# A nanobody against a DUF2750 domain-containing protein

The surface covered by this nanobody was made mostly of loops. On the target, a DUF2750 domain-containing protein from Microbacteriaceae, two stretches distant in sequence came together to present aromatic rings among acidic and polar side chains.

Target sequence: MKSLKIDLEVEDPNEPPAIDVHYEWTQFALWMSGKYGYGNLDGHEIGLSAELVQDLCEWGDRADAVFPADDPASFELSDGFLQEGYELAQRVRAELPAEWVVTAWNPVLGSNVELSLES

Starting nanobody: QVQLVETGGGLVQPGGSLRLSCTASGFTFSNHGMHWVRQAPGKGLEWLSSINYNGGKTSYADSVKGRFTISRDNAKNTLYLQMNSLQPDDTAVYFCARLMFYGGKAILDYWGQGTQVTVSS

One stretch of the target ran from Tyr23 to Gln27, and the other from Phe67 to Leu77, with Pro72 in a helical segment. At the outset, the binder's CDR1 and CDR2 lay against the first, framework Trp47 met the second, and CDR3 spanned both through Phe101. Every structure and outcome described here was computed, and none was measured. Each round was compared with the working design, the best found up to that point.

## Round 1: His35Tyr

The CDR1 change His35Tyr brought a predicted gain and entered the working design. Histidine had rested against target Trp25. Tyrosine instead lay against target Ala69 and Pro72 and hydrogen-bonded to the Ala69 backbone. Its longer reach probably allowed one side chain to cover nonpolar surface and satisfy a backbone polar group.

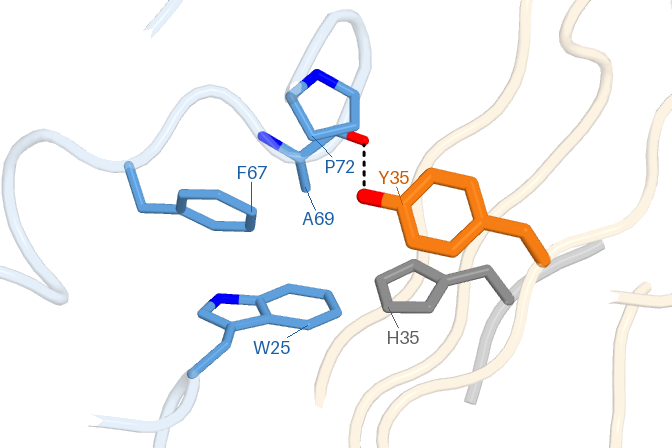
His35Tyr near target Trp25, Phe67, Ala69 and Pro72, with the old side chain gray, the new one orange and target residues blue. In every panel, a dashed line is a polar contact in that particular model; the description keeps to bonds found in a majority of the models.

## Round 2: Tyr35His and Gly104Ser

Combining the reversal Tyr35His with Gly104Ser in CDR3 gave a predicted loss. Serine kept glycine's backbone hydrogen bond with target Leu77 and added a bond to Glu76, but histidine returned to target Trp25 and the pose shifted. Giving up the tyrosine contacts was a likely cause, although the two changes were not separated.

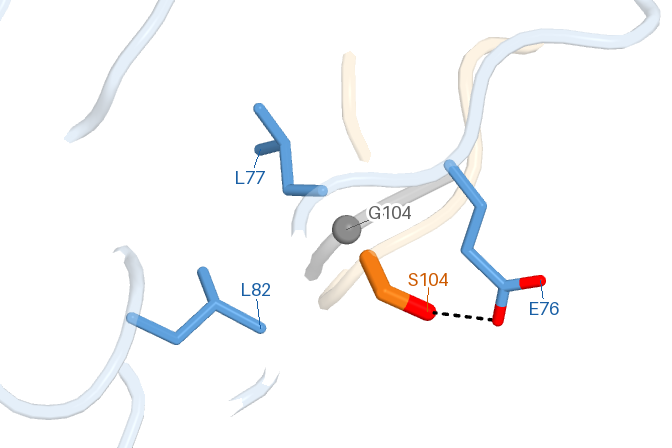
Gly104Ser beside target Glu76, Leu77 and Leu82.

## Round 3: Ser50Trp and Gly103Asn

A large predicted loss followed Ser50Trp in CDR2 with Gly103Asn in CDR3. Ser50 had sat against target Trp25, while Gly103 had only grazed target Leu77, Leu82 and Trp105. The variant could not be placed reliably on the target. Crowding by the new indole was plausible, but either change could have contributed.

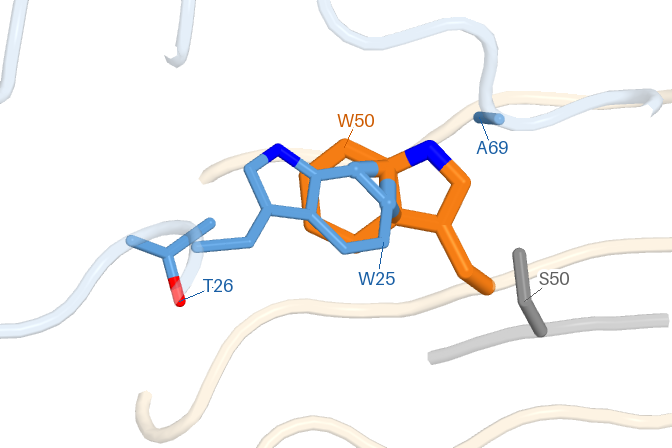
Ser50Trp with target Trp25, Thr26 and Ala69.

## Round 4: Asn52Gln

Asn52Gln, in CDR2, produced a large predicted loss. Asparagine had fitted against target Trp25 and Thr26 and hydrogen-bonded to the latter; with glutamine, no dependable complex emerged. Both residues carry an amide, so the extra methylene may have moved a suitable group out of position.

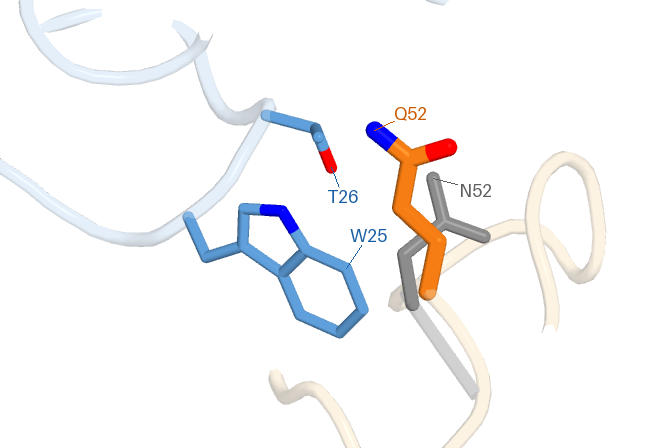
Asn52Gln, laid onto the earlier design's pose, beside target Trp25 and Thr26.

## Round 5: Leu99Phe and Phe101Ile

The CDR3 pair Leu99Phe and Phe101Ile led to a predicted loss. Leu99 had contacted target Trp25 and Phe67, whereas phenylalanine there merely brushed Glu24. Ile101 retained target Tyr23 and Glu24 and reached Phe75, but gave up Phe67 and Leu77. Binder Tyr35 also lost its hold on target Ala69. Moving the aromatic ring along the loop apparently spoiled the fit around target Phe67.

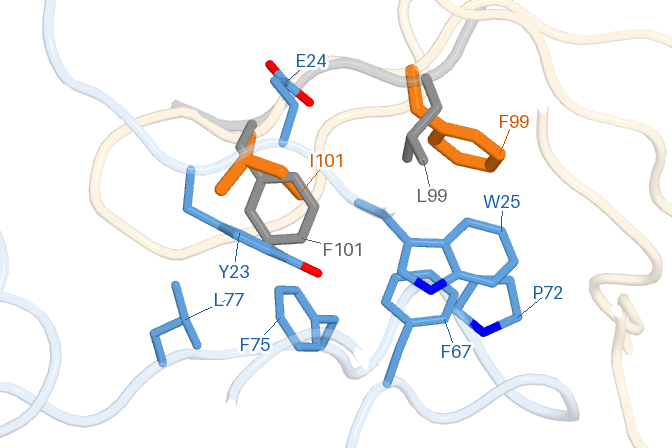
Leu99Phe and Phe101Ile among target Tyr23, Glu24, Trp25, Phe67, Phe75 and Leu77.

## Round 6: Gly104Trp

With Gly104Trp in CDR3, the outcome was a predicted loss. The backbone bond to target Leu77 survived, and the indole added contacts with target Glu76 and Trp105. Binder Lys105 exchanged its packing against target Glu76 for a salt bridge and bonded to the Ala73 backbone. These seemingly useful contacts did not explain the result.

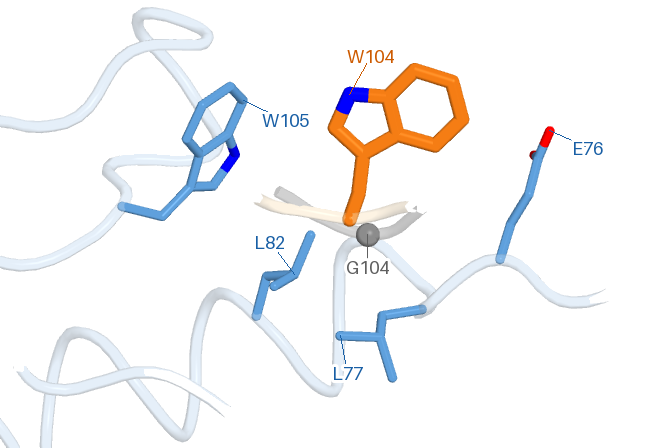
Gly104Trp near target Glu76, Leu77, Leu82 and Trp105.

## Round 7: Leu99Ile

Exchanging isomers in CDR3, Leu99Ile, caused a large predicted loss. Isoleucine met target Pro72 in place of Trp25 and Phe67, the binder shifted, and its Tyr35 lost the bond to target Ala69. Isoleucine branches closer to the backbone than leucine, so shape probably mattered here beyond hydrophobicity.

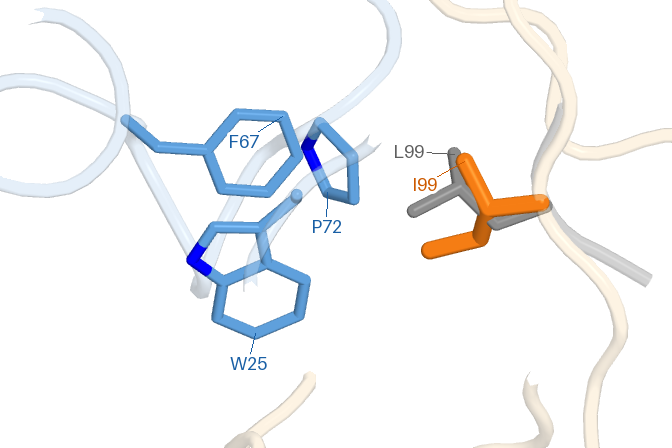
Leu99Ile with target Trp25, Phe67 and Pro72.

## Round 8: Leu99Val

Leu99Val resulted in a large predicted loss. The binder's position became uncertain, leaving no new contacts to interpret. Valine shares isoleucine's early branch and is shorter, so it may have been unable to reach target Trp25 and Phe67 as leucine had.

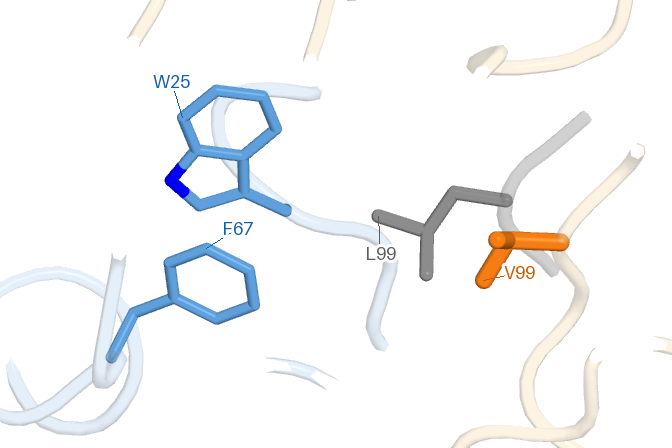
Leu99Val beside target Trp25 and Phe67.

## Round 9: Lys105Trp

The binder's CDR3 change Lys105Trp carried a large predicted loss. Lysine had lain along target Glu76, and its replacement yielded no trustworthy pose. A flexible, positively charged side chain presumably suited this acidic neighbor better than a bulky neutral ring.

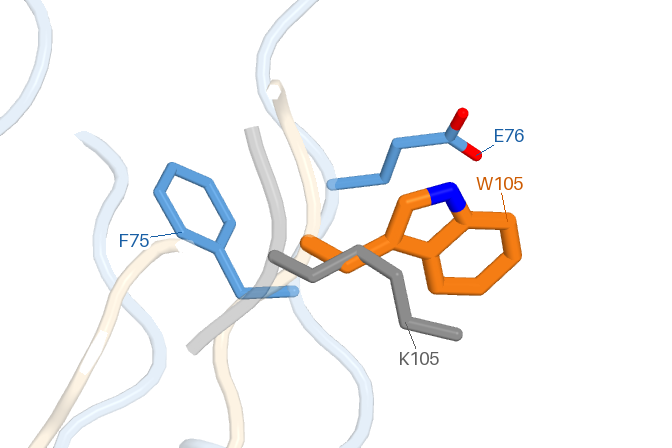
Binder Lys105Trp near target Phe75 and Glu76.

## Round 10: Ser50Phe

Tried alone, Ser50Phe gave a large predicted loss. Serine had fitted next to target Trp25, but the phenylalanine variant had no well-defined placement. An aromatic residue at this CDR2 position was thus enough to disrupt the model, suggesting that little room was available.

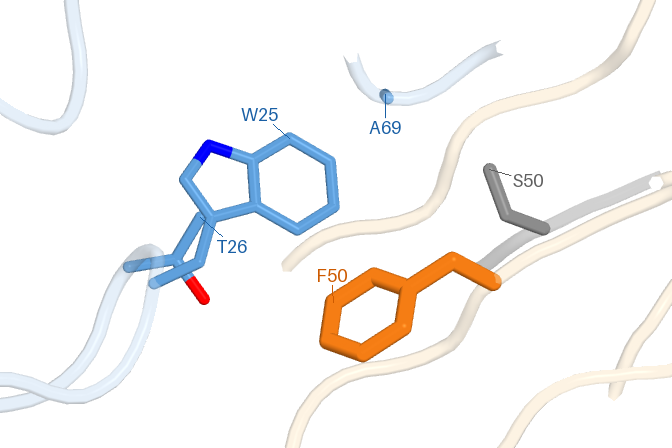
Ser50Phe with target Trp25, Thr26 and Ala69.

## Round 11: Ser50Trp and Gly103Tyr

Pairing Ser50Trp with Gly103Tyr ended in a large predicted loss. Rings replaced small residues near target Trp25 and Trp105, respectively, and no reliable arrangement was found. All three variants with an aromatic residue at binder position 50 had now behaved alike, which pointed to crowding there and left the effect of Tyr103 unresolved.

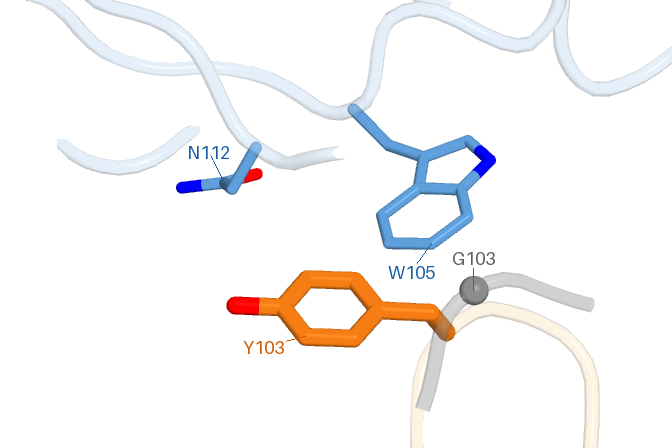
Gly103Tyr near target Trp105 and Asn112.

## Round 12: Gly103Pro

Gly103Pro yielded a predicted gain and joined Tyr35 in the working design. Where glycine had made only glancing contacts, proline settled against target Trp105. Elsewhere in CDR3, Leu99, Phe101 and Ala106 gained target Pro72, Trp25 and Phe75, respectively, although Phe101 lost its backbone bond to target Glu24 and its contact with Leu77. Proline may have helped both by restricting the loop and by offering a nonpolar ring to the indole.

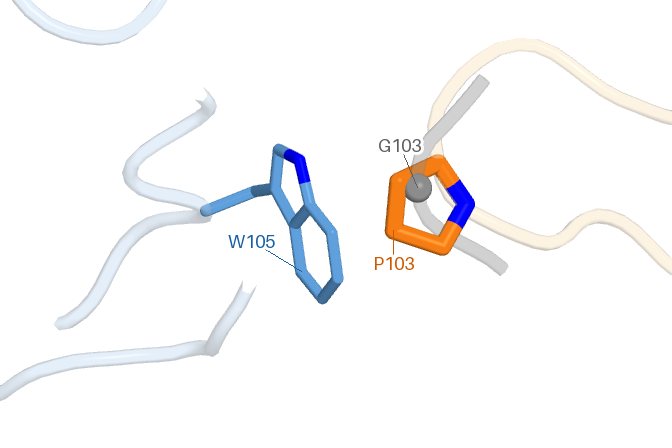
Gly103Pro beside target Trp105.

## Round 13: Tyr53Lys

In CDR2, Tyr53Lys brought a large predicted loss. Tyrosine had hydrogen-bonded to the backbone of target Ser3 and rested on Lys5 and Gln27. Lysine kept target Gln27 and formed a salt bridge with Glu24, but abandoned the other two, and binder Asn31 lost its bond to target Lys5. The charge pair apparently could not replace these links to the target's N-terminal segment.

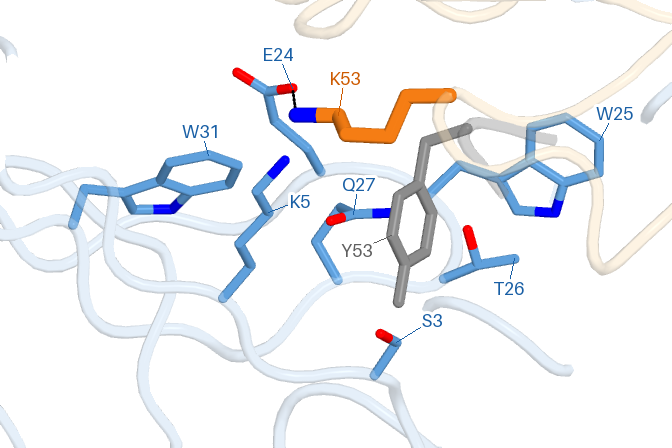
Tyr53Lys among target Ser3, Lys5, Glu24 and Gln27.

## Round 14: Tyr35Met and Tyr53Glu

Together, Tyr35Met and Tyr53Glu gave a predicted loss. Methionine retained target Pro72 but lost Ala69, whose backbone now bonded to binder Ser50. Glutamate kept target Gln27 and bonded to Thr26, leaving Ser3 and Lys5. Each change removed a ring and its hydrogen bond to the target backbone, so neither could be singled out.

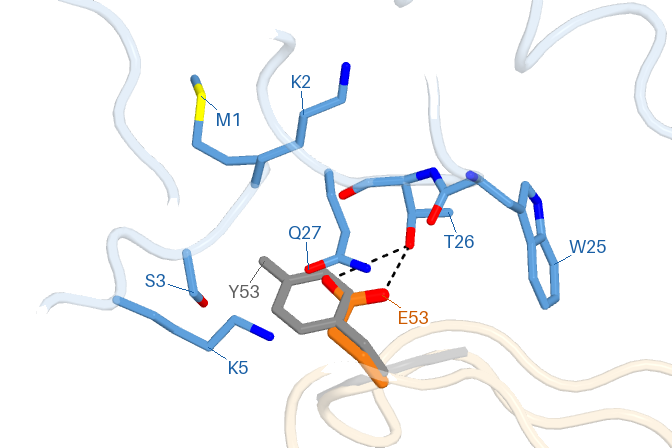
Tyr53Glu near target Ser3, Lys5, Thr26 and Gln27.

## Round 15: Ser30Tyr and Lys57Thr

A predicted gain came from Ser30Tyr in CDR1 with Lys57Thr in CDR2, and both were carried forward. Tyr30 preserved the backbone hydrogen bond to target Lys5 and added packing against it, while Thr57 only skimmed target Trp25 and Thr26, where lysine had leaned on Trp25. A ring can cover lysine's hydrocarbon stem, which may have helped, but the shorter, uncharged residue at 57 could also have contributed.

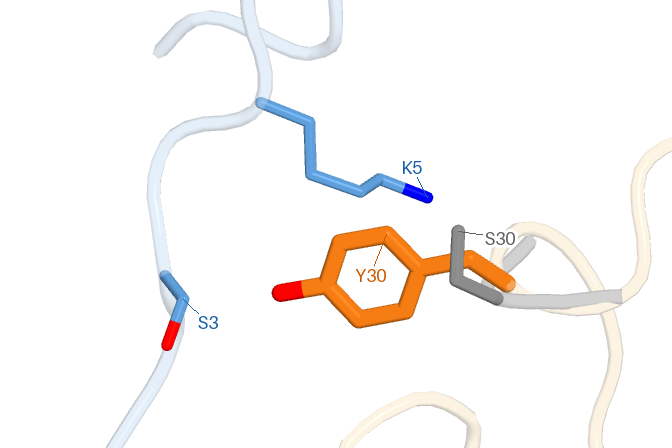
Ser30Tyr beside target Ser3 and Lys5.

## Round 16: Asn52Trp

For Asn52Trp, the result was a large predicted loss. Asparagine's contacts with target Trp25 and Thr26 gave way to an uncertain pose. As with glutamine, a larger side chain seemed ill suited to a site occupied by a compact hydrogen-bonding group.

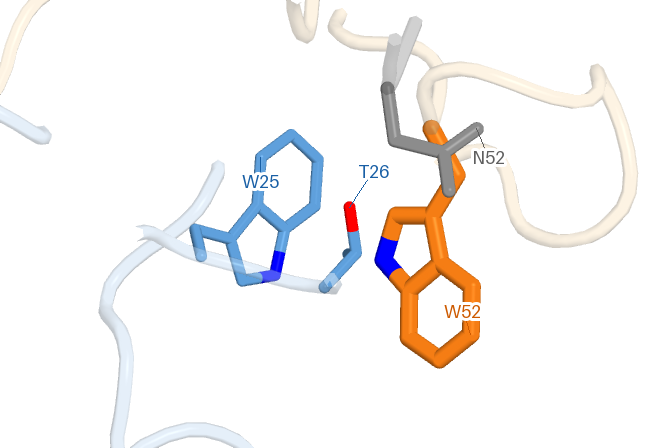
Asn52Trp with target Trp25 and Thr26.

## Round 17: Tyr35Trp

Tyr35Trp led to a large predicted loss, and the complex could no longer be modelled with confidence. Tryptophan is wider than tyrosine and lacks its hydroxyl, so it probably could not reproduce the fit against target Ala69 and Pro72 or the bond to the Ala69 backbone.

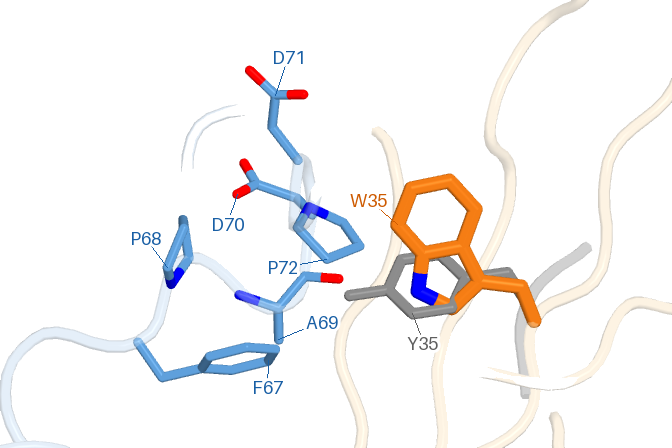
Tyr35Trp beside the target stretch from Phe67 to Pro72.

## The resulting design

The best design came from round 15 and carried Ser30Tyr, His35Tyr, Lys57Thr and Gly103Pro. It represented a large predicted gain over the start, and its interface was modelled with confidence.

Final nanobody: QVQLVETGGGLVQPGGSLRLSCTASGFTFYNHGMYWVRQAPGKGLEWLSSINYNGGTTSYADSVKGRFTISRDNAKNTLYLQMNSLQPDDTAVYFCARLMFYPGKAILDYWGQGTQVTVSS

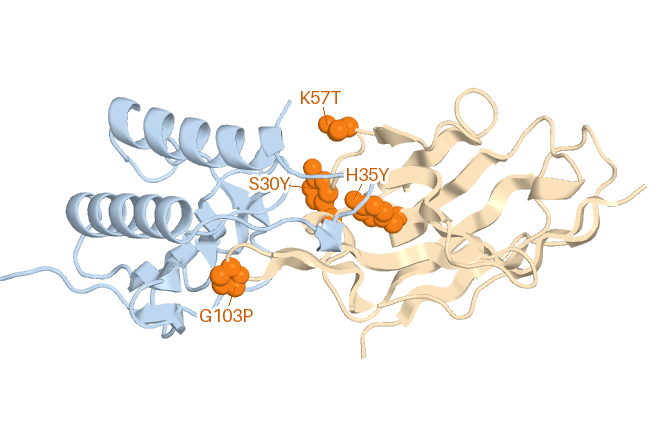
The whole final complex, with the target pale blue, the binder pale orange and side chains that differ from the start as orange spheres.

## What the target asked of a binder

The predictions favored closely fitted hydrophobic side chains in CDR3. Leu99 met target Trp25, Phe67 and Pro72, and Phe101 spread across target Tyr23, Glu24, Trp25, Phe67 and Phe75, although it was never varied alone. Proline suited binder position 103, against target Trp105, while Gly104 bonded to target Leu77 through its backbone.

Around this center, they favored residues that combined packing with hydrogen bonding: Tyr35 at target Ala69, Asn52 at target Thr26, and Tyr53 at target Ser3 and Lys5. Tyr30, favored in company with Thr57, extended the cover of target Lys5.

They disfavored aromatic bulk at binder position 50, larger residues at 52, early branching at 99, lysine at 53, and tryptophan at 35, 104 or 105. Neither a new salt bridge nor a larger ring ensured a predicted gain. The favored designs added packing while preserving the hydrogen bonds to the target backbone at Ala69 and Leu77.